# Nanobody mutations against a PadR family transcriptional regulator

The target was the regulatory protein PadR, a PadR family transcriptional regulator from Actinomycetes.

Target sequence: MDSDRRAQWLRGVLAPCVLALLARRESYGYELARELAAAGLGEIPGGTLYPLLLRLERDHLVESVWREGTTGPARKYYRATTAGRRALRELTADWEVFSRGVASILGKGQA

Starting nanobody, numbered sequentially: EVQLVESGGGVVQPGGSLRLSCVASRIDVGFRHIAWYRQTPGNQRDWLATIGTRGSRDYADSVKGRFTVSRDNAKNTVYLQMNSLRPEDTALYYCRDVFGGYWGQGTLVTVSS

Co-folded model of the target and the binder:
């Protein structure tokens, strides 16, 4: 997939994806970027990911804590709040309806 | 363009009530996560409450039990009902389309005797 097309498609869903990862377990920016890439969403620049994390924190969907690293410097870890988990459930339900609609229309074009 | 316009702010005595409105254009509030924030001079905007697309409501501990967020889809409006107001509730109040990233201009609430 072209990187511009991937960025366009991600623009609407990156926040729910990051929130879902943080609802599963707490994490930090570098690890989140690796998980997103491993899921096939491409390399997400720090200039995109870190402002998103700050926005999610401002909106009380995630919260952060500094933790000392075992072998490195302290890192700012993020985790989903209760409000973040509720928002995630609603976004996931909305996405399921939306994505089925898109797949239905695109499937008609393949016949 | 998307606009969020807050209204209903004013001066009220401690213990009083106000209802704030957030009227949206070019988005449908029934399909958005809409939140209320407030800001005092020199501080960041503090989150207060969120109403979700499926009717979930979440509140900051500082306002839980006193503030209620609600929505009227026919008027494309989200409300913040504020009861038992205290002087520390004095602030500029904003609504926000959380995942759309849009802010309103704010409406001023002053709680003083």
């Amino acid at each position: 997939m072209d990187s511009d097309r991937r960025a366009q498609w991600l623009r609407g869903v990156l926040a729910p994806c990051v929130l879902a990862l943080l609802a599963r377990r707490e994490s930090y920016g570098y690890e989140l970027a690796r998980e997103l890439a491993a899921a096939g969403l491409g390399e997400i620049p720090g200039g995109t990911l870190y402002p998103l994390l700050l926005r999610l924190e401002r909106d009380h969907l995630v919260e952060s804590v500094w933790r000392e690293g075992t072998t490195g410097p302290a890192r700012k870890y993020y985790r989903a709040t209760t409000a973040g988990r509720r928002a995630l459930r609603e976004l996931t339900a909305d996405w399921e309806v939306f994505s089925r609609g898109v797949a239905s229309i695109l499937g008609k074009g393949q016949a | 363009e998307v606009q969020l316009v807050e209204s209903g702010g004013g001066v009220v005595q401690p213990g009083g009530s106000l209802r704030l409105s957030c009227v949206a254009s070019r988005i449908d509030v029934g399909f958005r996560h809409i939140a209320w924030y407030r800001q005092t001079p020199g501080n960041q905007r503090d989150w207060l409450a969120t109403i979700g697309t499926r009717g979930s409501r979440d509140y900051a501990d500082s306002v839980k039990g006193r503030f209620t967020v609600s929505r009227d889809n026919a008027k494309n409006t989200v409300y913040l009902q504020m009861n038992s107001l205290r002087p520390e509730d004095t602030a500029l109040y904003y609504c926000r389309d959380v995942f759309g990233g849009y802010w309103g201009q704010g409406t001023l609430v002053t709680v003083s005797s």

All structures and binding outcomes described here were computed, and none was measured.

## Gly52→Arg/Asp58→Leu/Arg96→Lys

This variant came out behind the starting parent sequence in the prediction and could not be placed reliably on the target. Leucine at binder position 58 could not preserve aspartate's salt bridge to target Arg86, while Lys96 shortened the side chain that had paired with target Asp59. Arg52 added bulk near target Glu90. Any of these could have contributed.

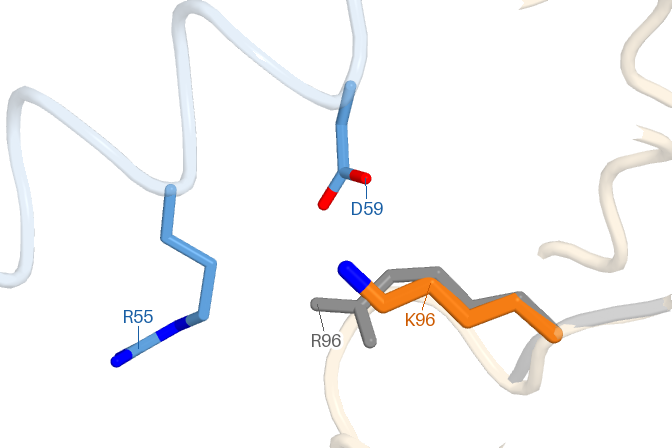
Arg96→Lys overlaid on the parent pose near target Arg55 and Asp59, with the old side chain gray, the new one orange and target residues blue. In every panel, a dashed line is a polar contact in that particular model; some don't hold up in repeat predictions, and the text doesn't count them.

## Gly52→Asn/Arg54→His/Arg96→Gln

These mutations were predicted to destabilize the complex, and its geometry became uncertain. Binder Arg54 and Arg96 had formed salt bridges with target Asp94 and Asp59, respectively. Glutamine is neutral and histidine mostly so, making lost charge pairing a plausible cause, although Asn52 may also have mattered.

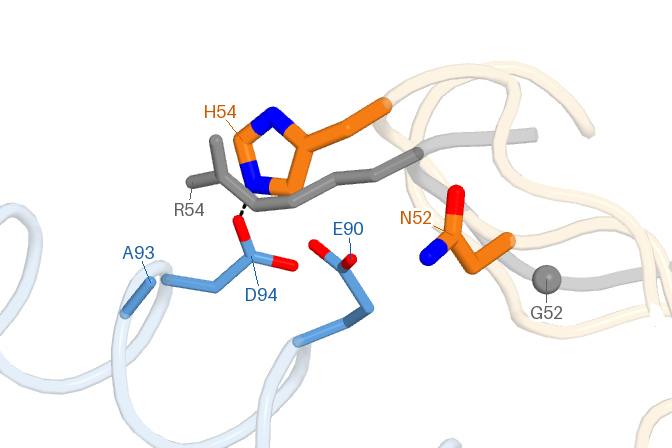
Arg54→His and Gly52→Asn beside target Glu90, Ala93 and Asp94.

## Gly52→Lys/Gly55→Met/Val98→Thr

The prediction put this variant behind, without a dependable binding orientation. Both binder glycines had only grazed target Glu90, and long side chains may have crowded their CDR2 loop. Threonine also added polarity where binder Val98 had rested against target Asp59.

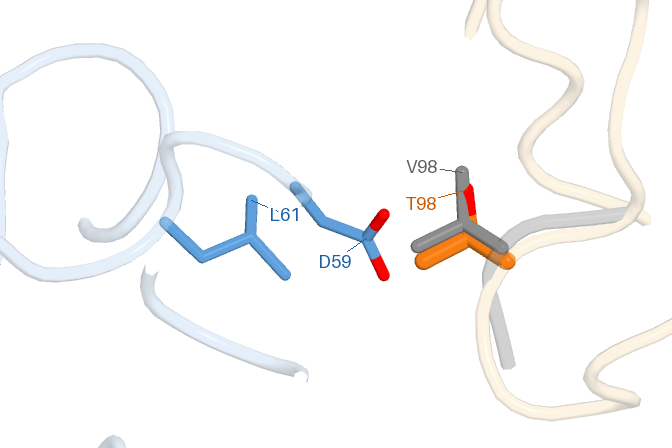
Val98→Thr overlaid on the parent pose near target Asp59 and Leu61.

## Gly52→Tyr/Arg96→Tyr/Phe99→Trp

Introducing these aromatic residues was predicted to destabilize the complex and left the pose unresolved. Binder Phe99 had occupied a hydrophobic patch of target Ala15, Leu61 and Leu91, where tryptophan may have been too large. Tyr96 also removed the charge pairing with target Asp59. Every variant so far had replaced binder Gly52, but never alone.

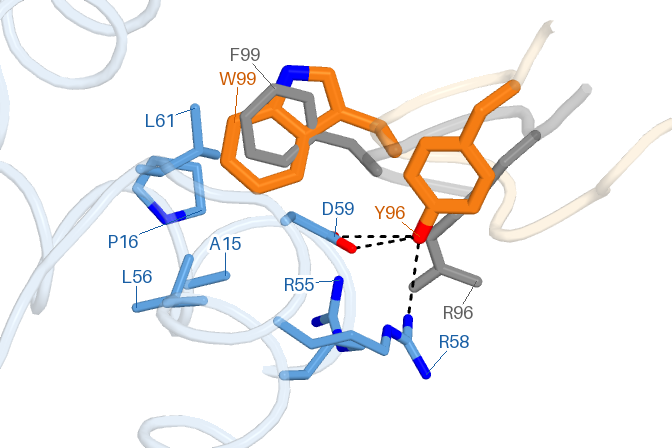
Phe99→Trp and Arg96→Tyr with target residues including Ala15, Arg58, Asp59 and Leu61.

## Thr53→Ser/Gly55→Arg/Ser56→Tyr

This CDR2 variant came out behind in the prediction, with no trustworthy placement. In the parent sequence, binder Thr53 and Ser56 had hydrogen-bonded to target Glu90 through their backbones, and their side chains to target Asp94 and Glu90, respectively. Changing both and the nearby glycine may have disturbed this network.

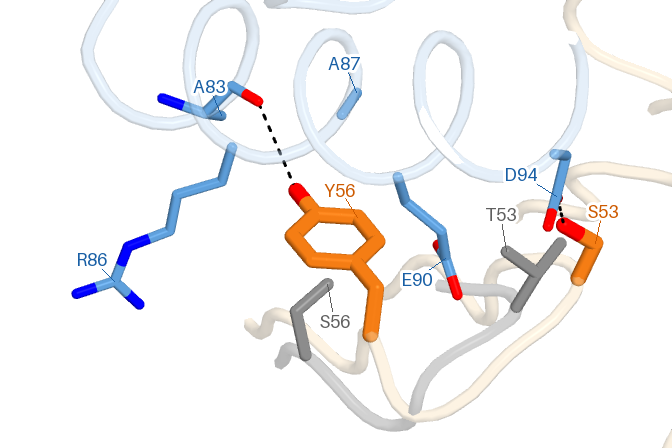
Ser56→Tyr and Thr53→Ser near target Arg86, Glu90 and Asp94.

## Arg57→Ser/Asp58→Ile/Val98→Leu

A less stable complex was predicted for this combination, whose pose was also uncertain. Isoleucine removed the salt bridge from binder Asp58 to target Arg86, which binder Arg57 had only brushed. Leucine enlarged the side chain facing target Asp59. The individual effects could not be separated.

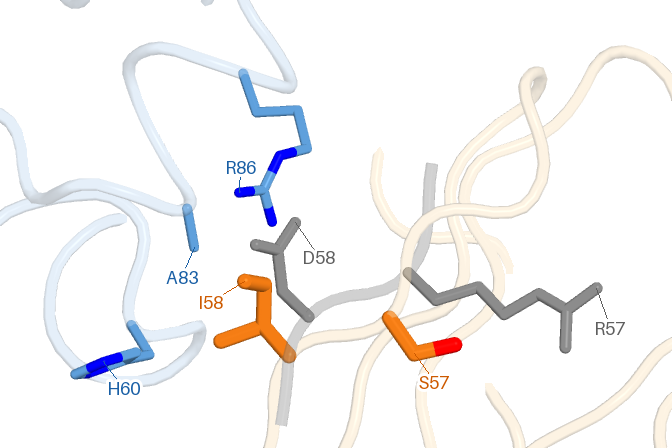
Asp58→Ile and Arg57→Ser near target His60, Ala83 and Arg86.

## Gly101→Tyr

This mutation left predicted stability essentially unchanged, and the parent sequence was kept. Binder Gly101, in CDR3, had made no consistent target contact. The variant's pose was too uncertain to show whether tyrosine made one.

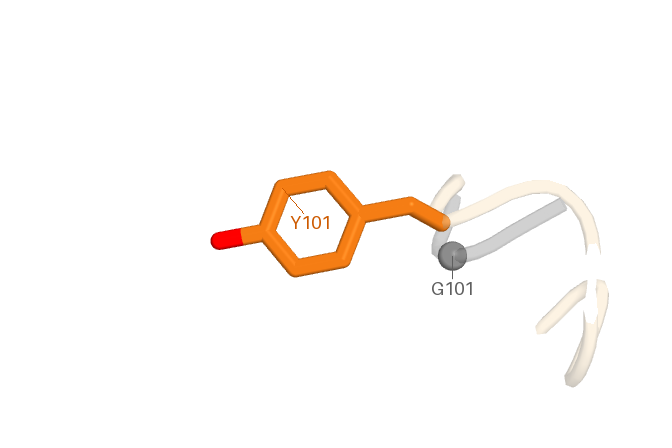
Gly101→Tyr, with no target residue close enough to be drawn.

## Arg96→Tyr

On its own, this mutation was predicted to destabilize the complex, and no reliable pose emerged. Binder Arg96 had lain near the like-charged target Arg55 but paired with target Asp59. In this background, the salt bridge apparently outweighed any repulsion.

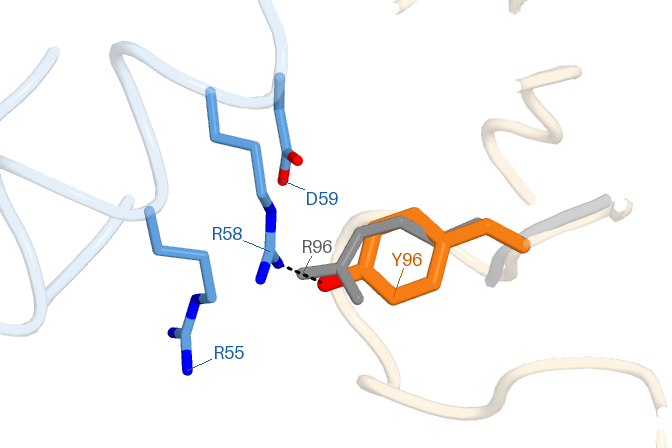
Arg96→Tyr beside target Arg55, Arg58 and Asp59.

## His33→Phe/Gly101→Tyr

This pair came out ahead in the prediction and became the parent sequence. In CDR1, binder His33 had contacted target Ala87 and Leu91 and hydrogen-bonded to target Glu90. Phenylalanine lost that bond but lay against all three, its nonpolar ring plausibly suiting the alanine and leucine better. Binder Thr53 gained a hydrogen bond to Glu90, and Tyr101 rested against target Arg55. Since Gly101→Tyr alone had been neutral, Phe33 was probably needed for the gain, perhaps in cooperation with the tyrosine.

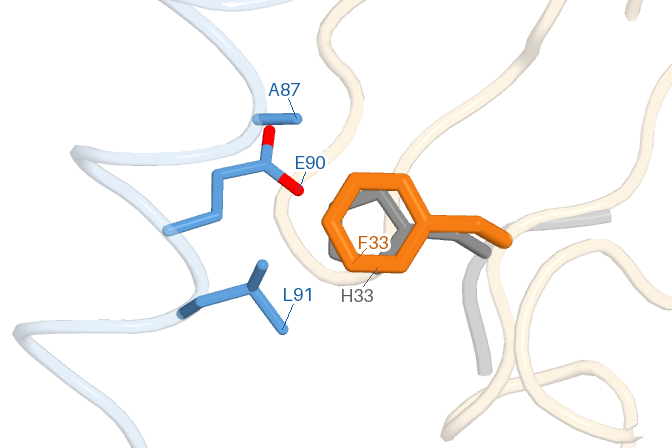
His33→Phe beside target Ala87, Glu90 and Leu91.

## Thr53→Leu/Arg54→Gly/Phe99→Trp

These mutations were predicted to destabilize the complex severely, leaving its arrangement undefined. They removed the side chains through which binder Thr53 hydrogen-bonded to target Glu90 and Asp94 and binder Arg54 paired with Asp94. Tryptophan again enlarged the ring in the hydrophobic patch, but its own effect remained unknown.

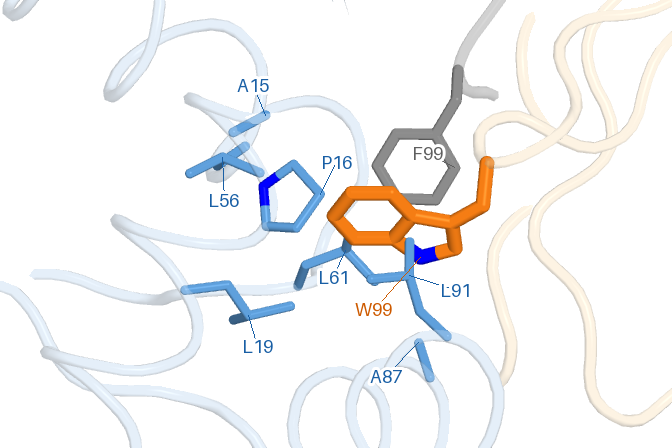
Phe99→Trp among target residues including Ala15, Leu61 and Leu91.

## Ser56→Phe

This single mutation was predicted to stabilize the complex greatly and was carried forward. Binder position 56 gave up its side-chain hydrogen bond to target Glu90 but kept the backbone one, and the ring spread across target Ala83, Arg86, Ala87 and Glu90. Small alanines and the aliphatic stems of charged residues offer a flat, largely nonpolar surface, which likely explained the gain.

The backbones of binder Gly55 and Arg57 also gained hydrogen bonds to target Glu90 and Arg86, respectively, and framework Tyr37 settled against target Arg58. The earlier loss with Tyr56 may therefore have reflected its hydroxyl, its accompanying mutations or the different parent sequence.

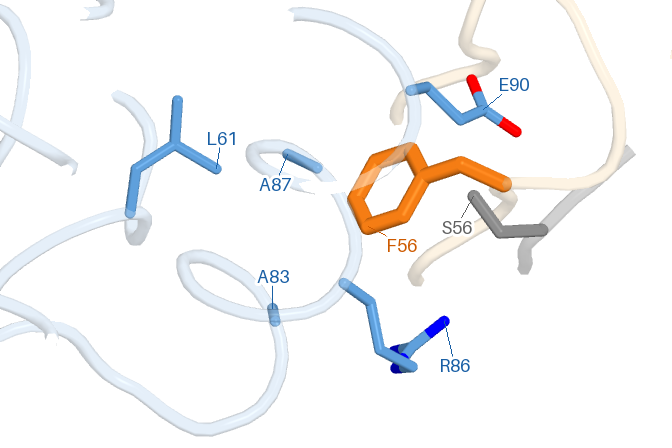
Ser56→Phe beside target Ala83, Arg86, Ala87 and Glu90.

## Gly55→Ser/Asp58→Ser/Arg96→Tyr

The prediction placed this variant ahead, making it the new parent sequence. Binder Ser55 retained the backbone bond to target Glu90, while binder Ser58 gave up the salt bridge to target Arg86 and made only marginal contact. Binder Arg96 had paired with target Asp59 but sat close to the positive target Arg58. Tyrosine instead lay against that arginine and hydrogen-bonded to it, and binder Tyr37 also gained a bond to its side chain.

Replacing repulsion with attraction may have helped. However, Arg96→Tyr alone had been unfavorable in the starting design, so any benefit seemed to depend on the surrounding mutations.

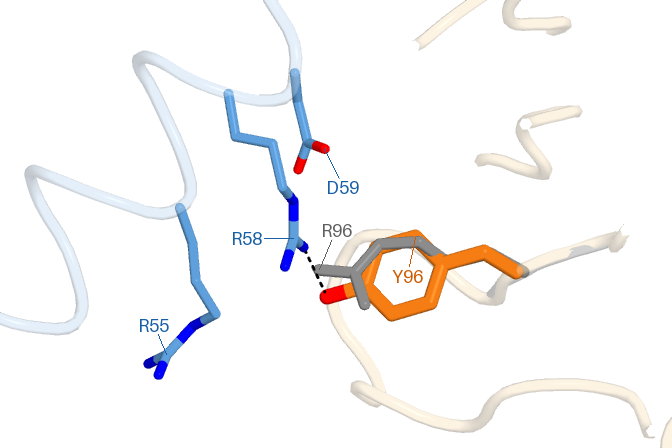
Arg96→Tyr with target Arg55, Arg58 and Asp59.

## Arg57→Thr/Tyr96→Arg

This variant fell behind in the prediction. Binder Thr57 preserved the backbone bond to target Arg86. Arg96 recovered the salt bridge to target Asp59, but brought positive charge near target Arg55 and Arg58, and the hydrogen bonds from binder positions 96 and 37 to the latter were lost. These changes pointed to position 96, although a cost from Thr57 could not be excluded.

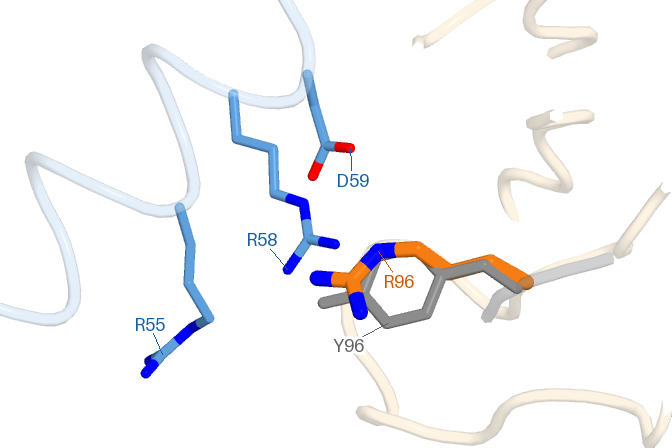
Tyr96→Arg beside target Arg55, Arg58 and Asp59.

## Arg54→Gly

A large destabilization was predicted for this mutation, and the nanobody could no longer be positioned reliably. Binder Arg54 had lain along target Glu90, hydrogen-bonded to it through the backbone and formed a salt bridge with target Asp94. Glycine removed both charge and side-chain contact, and may have loosened the loop. This isolated result suggested that the same mutation had contributed to the earlier Thr53→Leu/Arg54→Gly/Phe99→Trp loss.

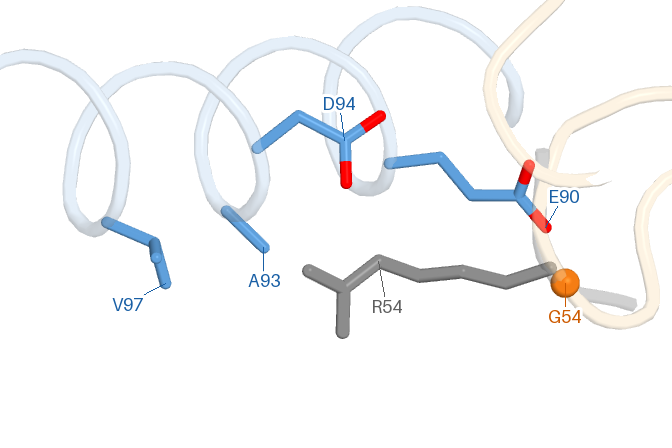
Arg54→Gly near target Glu90, Ala93, Asp94 and Val97.

## Ser58→Asn

The predicted stability was about the same, so serine was retained. Binder Ser58 had only skimmed target Ala83 and Arg86. Asparagine made closer contact with Ala83 to no evident benefit, suggesting that this position was now peripheral.

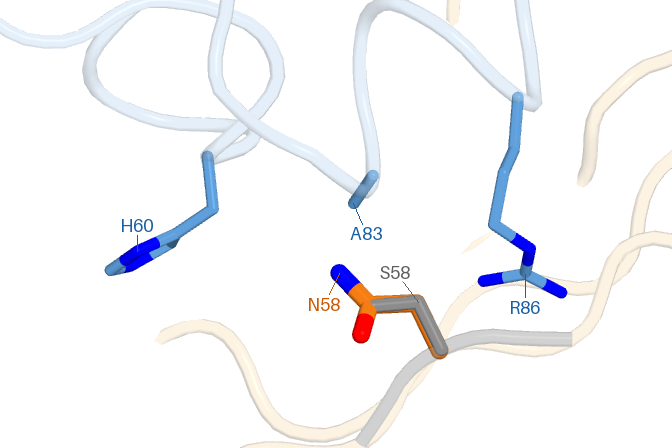
Ser58→Asn near target His60, Ala83 and Arg86.

## Arg54→Gly/Tyr96→Phe

This pair came out far behind in the prediction, with an indeterminate pose. The binder lost the arginine that paired with target Asp94 and the tyrosine hydroxyl available to target Arg58. Because Arg54→Gly alone had caused a large loss, the result said little about Phe96.

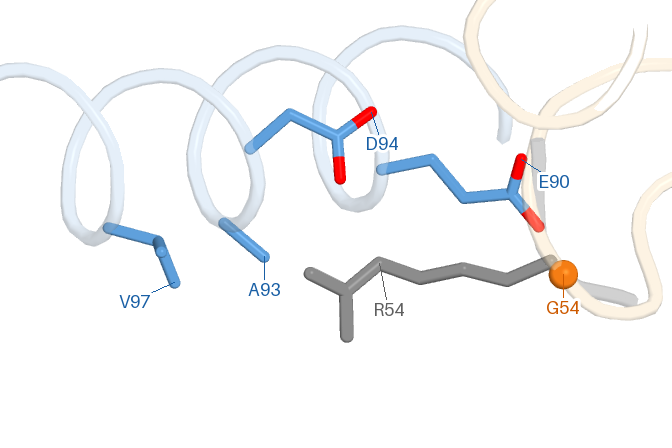
Arg54→Gly overlaid on the parent pose near target Glu90 and Asp94.

## The final design and the target's preferences

The best design carried His33→Phe/Gly55→Ser/Ser56→Phe/Asp58→Ser/Arg96→Tyr/Gly101→Tyr. It came out far ahead of the start in the prediction, with a confidently modelled interface.

Final sequence: EVQLVESGGGVVQPGGSLRLSCVASRIDVGFRFIAWYRQTPGNQRDWLATIGTRSFRSYADSVKGRFTVSRDNAKNTVYLQMNSLRPEDTALYYCYDVFGYYWGQGTLVTVSS

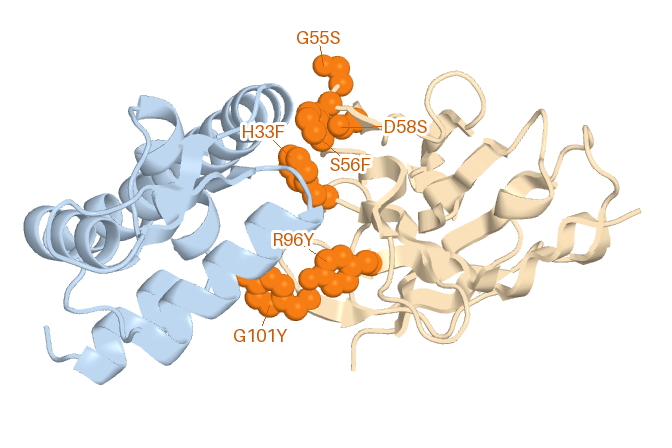
The final complex, with the target pale blue, the binder pale orange and side chains differing from the start as orange spheres.

The predictions favored nonpolar aromatic rings on the target helix spanning Ala83 to Leu91, supplied by binder Phe56 and Phe33. Binder Phe99 covered the adjoining patch of target Ala15, Leu61 and Leu91. At the helix's acidic end, they favored a long, positive side chain, binder Arg54, facing target Asp94. Binder Thr53 also bonded to Asp94, while the CDR2 backbone held target Glu90 and Arg86.

Around target Arg55, Arg58 and Asp59, the best model used binder tyrosines 37, 96 and 101 for neutral contact and hydrogen bonding, although Tyr96 was favored only in the later background. Binder Trp47 and Val98 lay against target His60 and Asp59, respectively, and binder position 58 accepted either serine or asparagine.

The predictions argued most clearly against replacing binder Arg54 with glycine, and more tentatively against restoring positive charge at binder position 96. Replacing binder Gly52 or enlarging Phe99 to tryptophan also warranted caution, although both were tested only alongside other mutations.